The target is phosphoribosyl-AMP cyclohydrolase, an enzyme of histidine biosynthesis. The site of interest is a patch of its surface where the end of a helix and the loop that follows lie beside several strands.

Target sequence: MELKLNFEKLGGLLPAVIQDFKTSKVLMVGFLNEEALRKTLETGLMHFYSRTRNKIWLKGETSKHYLVVKEVLVDCDEDTLLFKVEPKGPVCHEGYMSCFYRKLGEKNLEIIEEKMFNPEEVYGKKA

Starting design, a 71-residue minibinder: GSLAERALEFLEEHPAYAFAGPIFKDGEAARAARRVVENMTPEDRLAIHEAKSPAERRRARLRIIRRILAQ

Structure prediction before any mutation:
């Protein structure tokens, strides 16, 4: 790829906004290093870099809820990506379509979306 | 080389081409690459992901491209 993106600004990472290609709903935010971006472009499936695990992961590897890339946009500073995707299932590990399933209130977080699956049935119980 | 090999080389040189909007690129290899991207199956995408070496990945991609272009 001839275009050079500004990975240096965030220590080798670019933030990426993930948006449903058909509905324009924002689904999640994640981070990619250069290798995760390369894997994403080669496969057409979203890969991310986990800062807590220091490894690349394929979104949907366990749940089969892959994010199929349809379009990739770059922000004005060339340091942030917008992926328009076709989700193959609910995106959030907590069982919701979007990771943004809670509204910020003064005293609580209000759930504003329907839970679509039970995480324990897909990912197993936490230790 | 073959059209499939040239399409693969095109995609290797232009990895974002698969996801570009209505961006014009002309030539037989570019048209083949677009056709490949438009017809890749979920199984094809996973096969590329699961390859364990650069050589295995390139072979998987070429096999997929050859199948699609033969359709």
């Amino acid at each position: 790829m001839e275009l050079k993106l500004n990975f240096e600004k965030l220590g080798g990472l670019l933030p990426a906004v993930i948006q449903d290609f058909k509905t324009s709903k924002v689904l999640m935010v994640g981070f990619l290093n250069e290798e995760a971006l390369r894997k994403t472009l080669e496969t057409g499936l979203m890969h991310f870099y986990s800062r807590t695990r220091n490894k690349i992961w394929l979104k949907g590897e366990t749940s089969k809820h892959y994010l199929v890339v349809k379009e990739v946009l770059v922000d004005c500073d060339e340091d942030t990506l917008l992926f328009k995707v076709e989700p193959k299932g609910p995106v959030c590990h907590e069982g919701y379509m979007s990771c943004f399933y809670r509204k910020l209130g003064e005293k609580n977080l209000e759930i504003i979306e329907e839970k679509m699956f039970n995480p324990e049935e897909v990912y197993g119980k936490k230790a | 080389g073959s059209l499939a090999e040239r399409a693969l080389e095109f995609l290797e040189e232009h990895p974002a081409y698969a996801f570009a909007g209505p961006i014009f690129k002309d030539g037989e290899a570019a048209r083949a690459a677009r056709r490949v991207v438009e017809n890749m199956t979920p199984e094809d995408r996973l096969a590329i992901h699961e390859a364990k070496s650069p050589a295995e990945r390139r072979r998987a991609r070429l096999r997929i491209i050859r199948r699609i272009l033969a359709q």

The target's helix contributes Arg38 and Thr40 through Thr43, and the loop adds Gly44 and Leu45. The strands supply His47, Leu58 and the stretch from Val68 to Val72, while Met1, Glu2 and Tyr66 lie in other loops. All structures and binding effects described here are estimates from computation, and only experiments could confirm them.

Each mutant is made from the running best and compared with it. At first that is the starting design, which the prediction cannot place reliably on the target.

The first mutant carries R45N, in the binder's third helix, and is a poorer predicted binder. A long, positive side chain gives way to a short, neutral amide. Neither version has a dependable position on the target, so contacts cannot explain the loss. Arg45 stays.

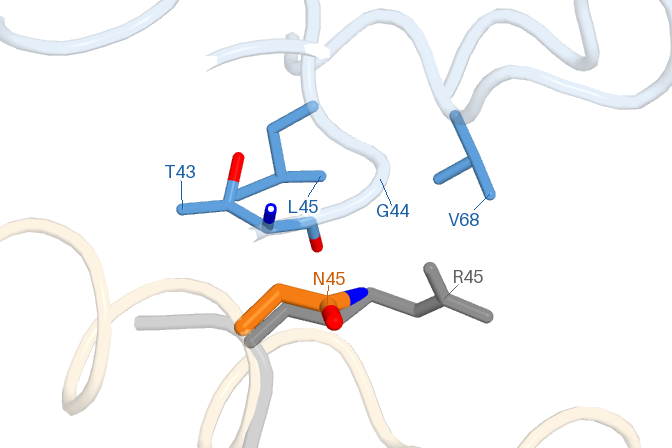
The R45N change, with the old side chain in gray, the new one in orange, and target residues Thr43, Gly44, Leu45 and Val68 in blue. Each close-up shows one of several predicted models, with close polar atoms joined by dashes; a bond that most other predictions lack is treated as absent in the text.

One position along, L46R comes out behind in the prediction. It puts a charge where the helix had a hydrophobic side chain, which could be costly against a nonpolar surface. With the binding geometry still uncertain, that is only a guess. Leu46 is retained.

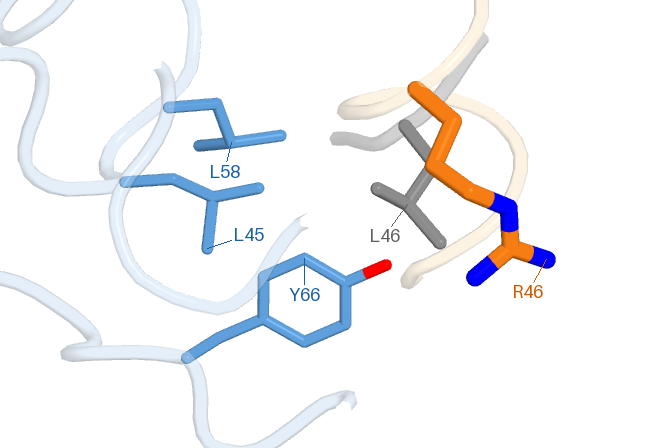
The L46R change, shown with target residues Leu45, Leu58 and Tyr66.

In the fourth helix, R57Y gives a poorer predicted binder. An aromatic ring replaces a flexible, positive side chain, but again there is no settled complex from which to read a cause. The starting design remains the running best.

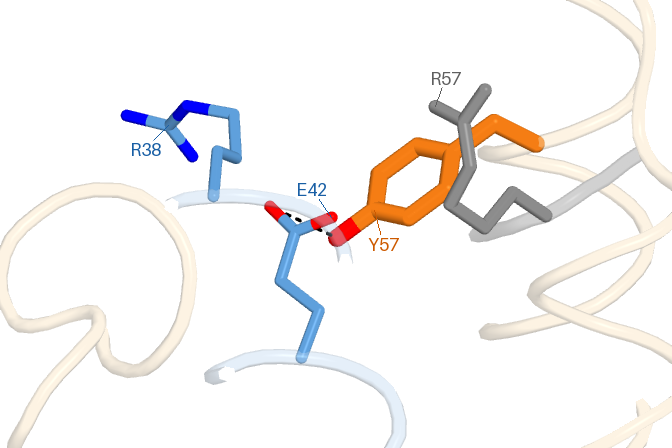
The R57Y change, shown with target residues Arg38 and Glu42.

F19Y, in a binder loop, comes out ahead in the prediction. The binder now takes up a defined position, with its Tyr19 lying against target residues Leu41, Val69, Glu71 and Val72. The side chain forms a hydrogen bond to the backbone of Leu41, and the main chain forms another with the backbone of Val72.

Tyrosine differs from phenylalanine only by a hydroxyl group. A reasonable inference is that the ring suits this largely nonpolar spot between helix and strand, while the hydroxyl fixes its orientation. This mutant becomes the running best.

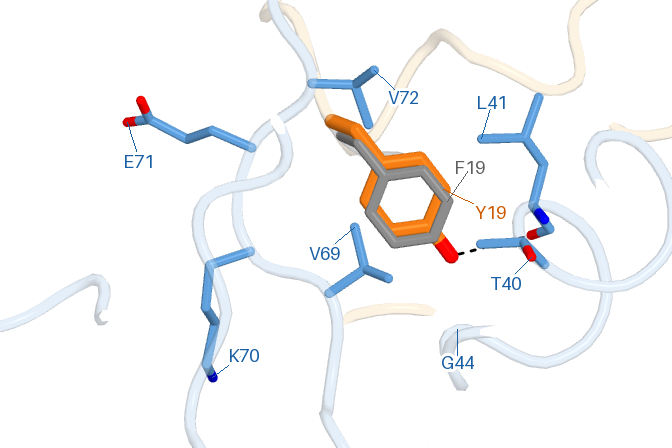
The F19Y change among target residues Thr40, Leu41, Gly44 and Val69 through Val72.

At the same position, Y19L makes a far poorer predicted binder. Leucine has no hydroxyl to offer the backbone of target Leu41 and no flat ring to lay against the strand, and the binder's placement becomes uncertain again. Since both phenylalanine and leucine fall short of tyrosine, hydrophobic character alone seems insufficient here. Tyr19 is kept.

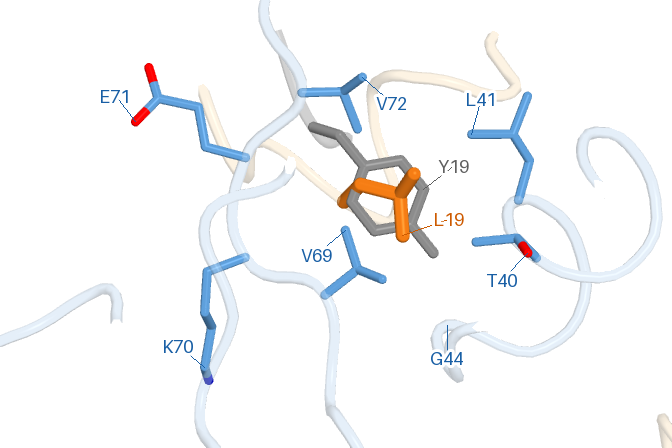
The Y19L change among target residues Thr40, Leu41, Gly44 and Val69 through Val72.

With P42L, in the third helix, the design comes out far ahead in the prediction. Binder Pro42 makes no lasting contact with the target, whereas leucine settles against target Leu45 and Tyr66. The longer aliphatic side chain probably covers a hydrophobic patch that the compact proline ring does not reach in this arrangement. Leu42 joins Tyr19 in the running best.

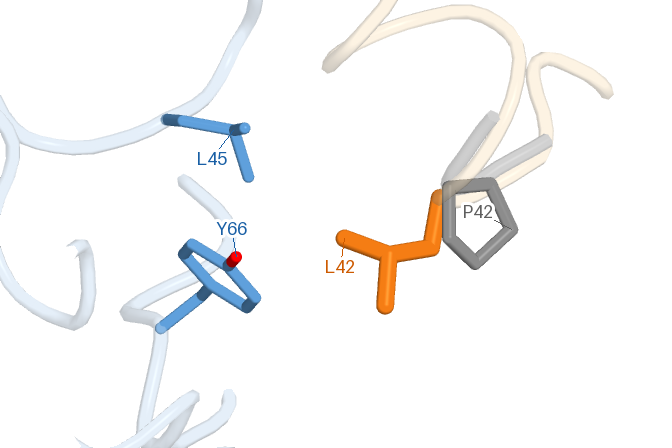
The P42L change beside target residues Leu45 and Tyr66.

D26K reverses a charge in a binder loop and leaves predicted binding about the same. Neither aspartate nor lysine engages the target in a sustained way, which may be why so drastic a chemical change matters so little. It is not carried forward.

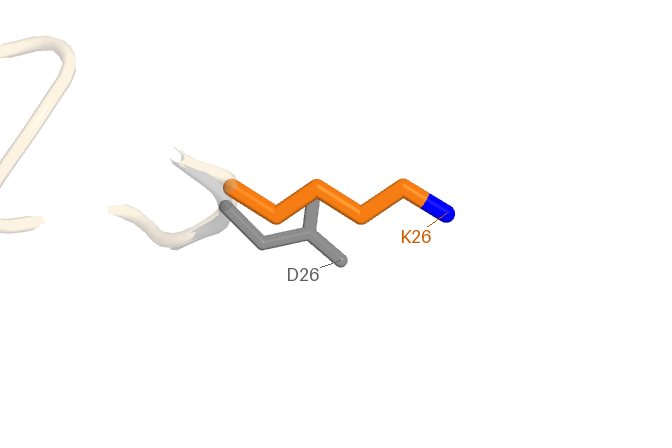
The D26K change, with no target residue near enough to be drawn.

The loop change P22G comes out roughly level with the running best in the prediction. Glycine allows much more backbone freedom than proline, but neither residue keeps contact with the target, and rigidity at this point appears unimportant. Pro22 stays.

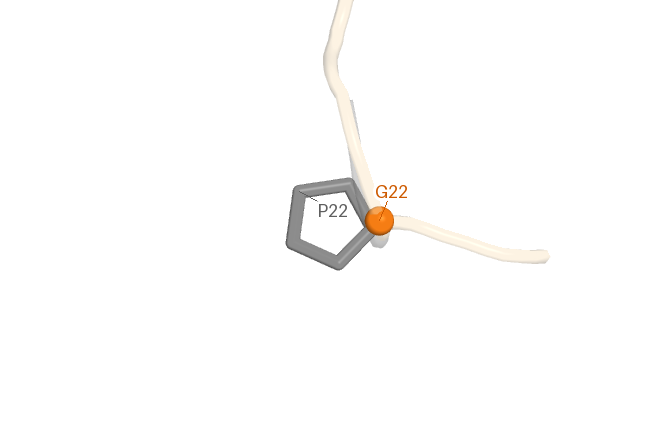
The P22G change, with no target residue close enough to show.

A60V, in the fourth helix, makes no appreciable difference to predicted binding. Valine adds hydrophobic bulk, yet like alanine it finds no regular partner on the target. The running best is unchanged.

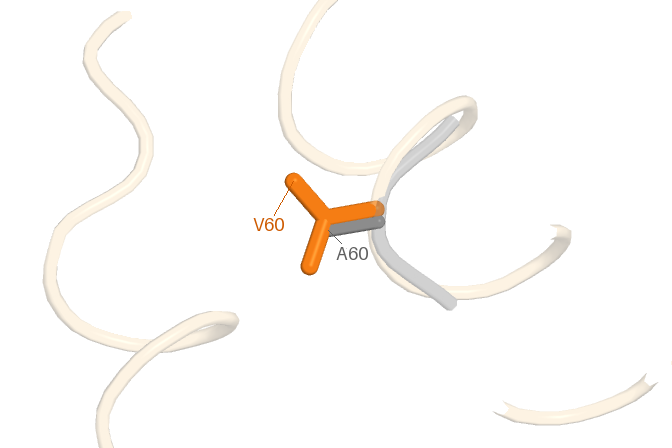
The A60V change, with no target residue within drawing range.

The R45Y mutant falls far behind in the prediction. In the running best, binder Arg45 hydrogen-bonds to the backbone of target Thr43 and lies along Thr43 and Leu45. Tyrosine loses that bond and rests instead on target Gly44, Leu45 and Val68.

The effects spread across the interface. Binder Pro15 loses target Met1 and Leu41, and binder Leu42 trades target Leu45 for Lys88. Binder Tyr19 gains a hydrogen bond to the backbone of target Gly44, and binder His49 meets target Thr43, but these additions evidently do not compensate. The rigid ring may fit only by disturbing other parts of the interface, so new contacts have to be weighed against those they displace. Arg45 is retained.

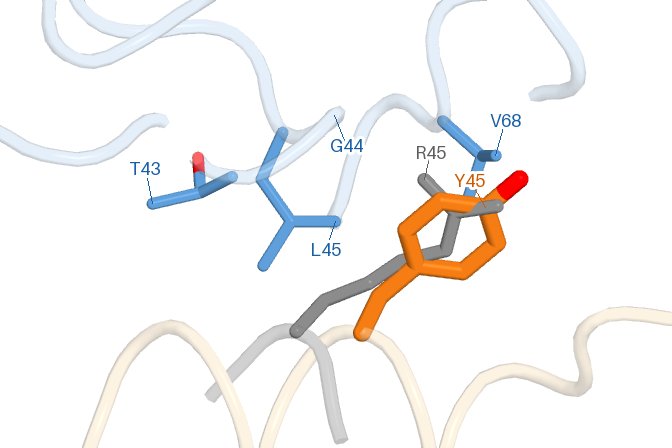
The R45Y change, shown with target residues Thr43, Gly44, Leu45 and Val68.

A mutant combining A7V and E9D in the first helix with A60V in the fourth is a better predicted binder. None of these positions holds a contact with the target before or after, so the interface offers no direct explanation. An effect on the binder's own fold is possible. A60V made little difference alone, but the other changes are not tested separately, and the gain can be assigned only to the set. All three pass into the running best.

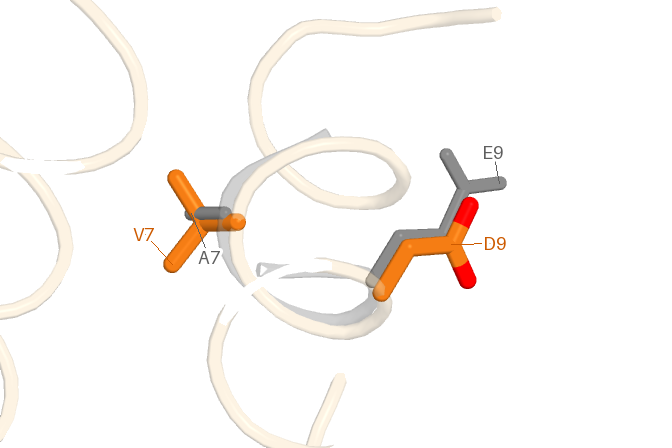
The A7V and E9D changes, with no target residue near enough to be drawn.

Predicted binding is essentially unchanged by E5D, in the first helix. The side chain shortens by a methylene group and keeps its negative charge, with no persistent target contact in either form. Glu5 stays.

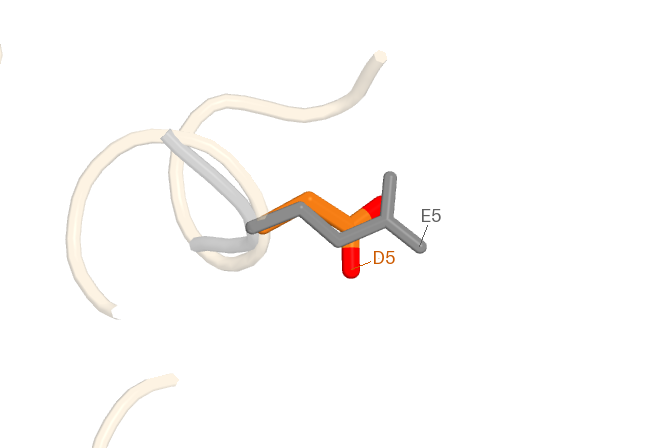
The E5D change, with no target residue close enough to show.

Together, Y19L, L42M and R45S produce a far poorer predicted binder. In the running best, Tyr19 touches target Leu41, Gly44, Val69, Glu71 and Val72. Leucine keeps only the packing against Val72, and the hydrogen bonds to Leu41 and Val72 disappear. Binder Pro15 also parts from target Met1 and Leu41.

The other changes look milder. Binder Met42 still covers target Leu45 and Tyr66 and also reaches Lys88, while binder Ser45 preserves arginine's packing and its bond to the backbone of target Thr43. Y19L is the likeliest cause, given its large cost on its own, although the other two may contribute. None is carried forward.

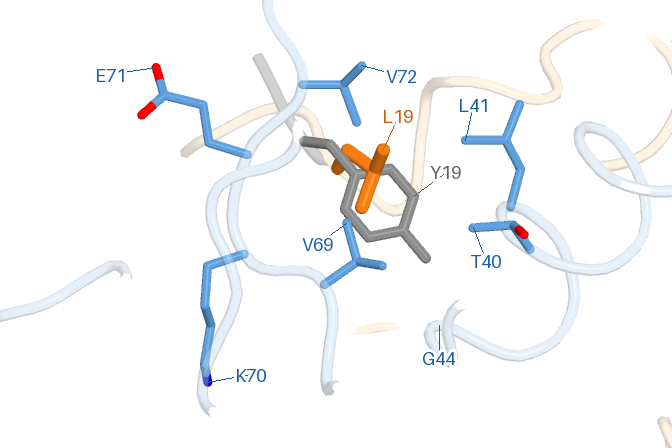
The Y19L change from the combined mutant, with target residues Thr40, Leu41, Gly44 and Val69 through Val72.

Another combination, H14R in a loop, L42P in the third helix and I65V in the fourth, comes out far behind in the prediction. Binder positions 14 and 65 have no stable target contact in either version. Pro42 does touch target Leu45 and Tyr66 here, but the binder as a whole has shifted. Its Ala16, Tyr17 and Ala20 now meet target Thr43, Leu41 and Lys70, respectively. Meanwhile, its Pro15 leaves target Met1 and Leu41, and its Tyr19 loses the hydrogen bond to Leu41.

One reading is that proline can reach the hydrophobic patch only at the expense of the fit elsewhere. That agrees with the earlier P42L result, though this mutant cannot separate the three changes. The running best stands.

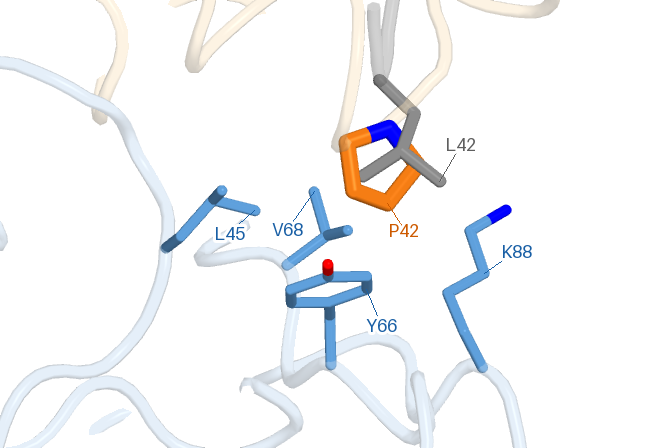
The L42P change, shown with target residues Leu45, Tyr66, Val68 and Lys88.

H49L, in the third helix, is a poorer predicted binder. Binder His49 forms a hydrogen bond with target His47 and leans on Leu58. Leucine keeps the Leu58 contact and adds one with target Thr43, but its side chain cannot hydrogen-bond. The polar interaction appears to be worth more than the added nonpolar contact, and His49 is kept.

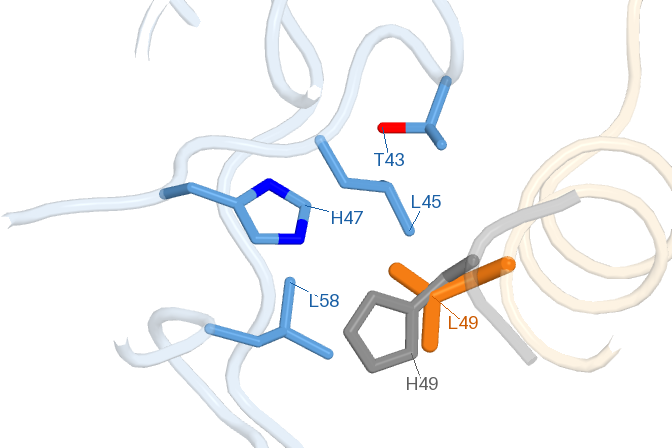
The H49L change beside target residues Thr43, Leu45, His47 and Leu58.

R66E, a charge reversal in the fourth helix, is about even with the running best in the prediction. Neither side chain has a lasting partner on the target, so the sign of the charge seems to matter little here. Arg66 stays.

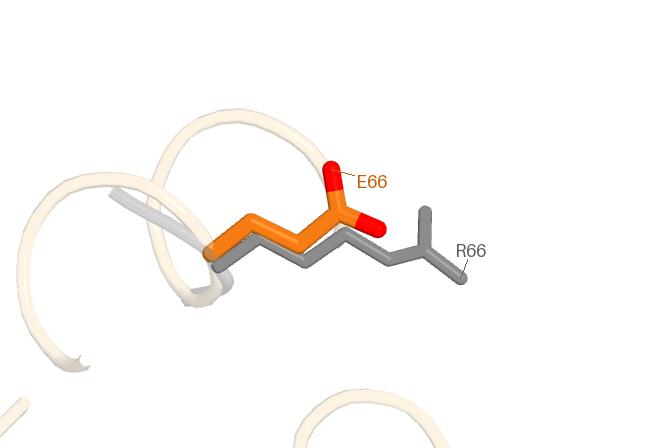
The R66E change, with no target residue within drawing range.

L42Y puts the design far behind in the prediction. Where leucine sits on target Leu45 and Tyr66, tyrosine lies against Val68 and Lys88 and forms a hydrogen bond to Lys88. The larger ring probably fits poorly on the original patch, and its new bond does not make up for leaving it. Leu42 is retained.

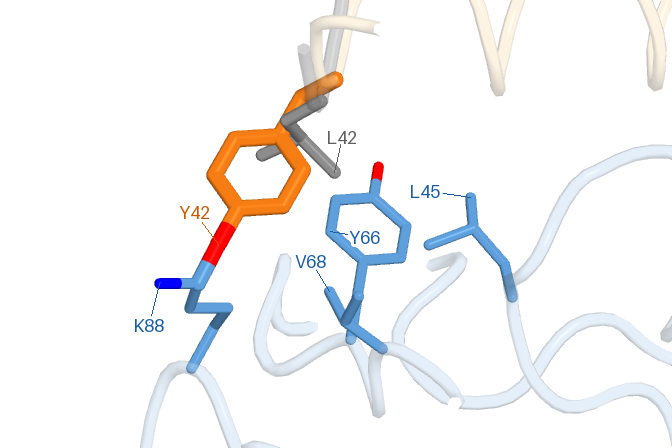
The L42Y change, shown with target residues Leu45, Tyr66, Val68 and Lys88.

The best design overall carries A7V, E9D, F19Y, P42L and A60V. It is a far better predicted binder than the starting design, and its interface is modelled with confidence.

Final sequence: GSLAERVLDFLEEHPAYAYAGPIFKDGEAARAARRVVENMTLEDRLAIHEAKSPAERRRVRLRIIRRILAQ

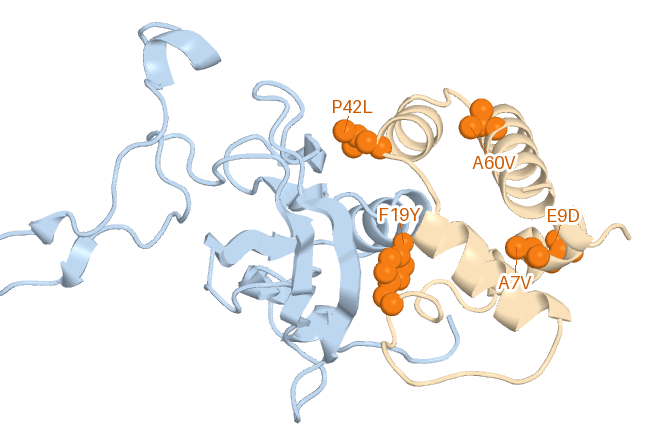
The whole final complex, with the target in pale blue, the binder in pale orange and the side chains that differ from the start as orange spheres.

Against this target, the predictions favor a binder anchored by a loop and a helix. In the loop, position 19 does best with tyrosine, whose ring lies between the target's helix and strand while its hydroxyl bonds to the backbone of Leu41. In the third helix, position 42 does best with leucine, a medium-sized aliphatic side chain that covers target Leu45 and Tyr66. Hydrogen-bonding side chains are favored further along that helix, with arginine at 45 for the backbone of target Thr43 and histidine at 49 for target His47.

Other modelled contacts surround these anchors. Binder Leu46 shares the hydrophobic patch with Leu42, and binder Arg57 forms a salt bridge with target Glu42 despite the nearby positive charge of target Arg38. Both fit the early losses from L46R and R57Y, and suggest keeping position 46 nonpolar and position 57 positive. Binder Glu13 makes a backbone hydrogen bond with target Met1, close to the like-charged Glu2. Binder Pro15 rests on target Met1 and Leu41, binder Ile48 on target Thr43, and binder Arg61 on target Glu42, though no mutant tests these four binder positions.

The predictions argue against phenylalanine or leucine at 19, proline or tyrosine at 42, asparagine or tyrosine at 45, and leucine at 49. Single changes away from the interface do little, although one combination helps. Above all, they favor side chains sized to the target's nonpolar patches, with polar groups placed where the target can hydrogen-bond to them.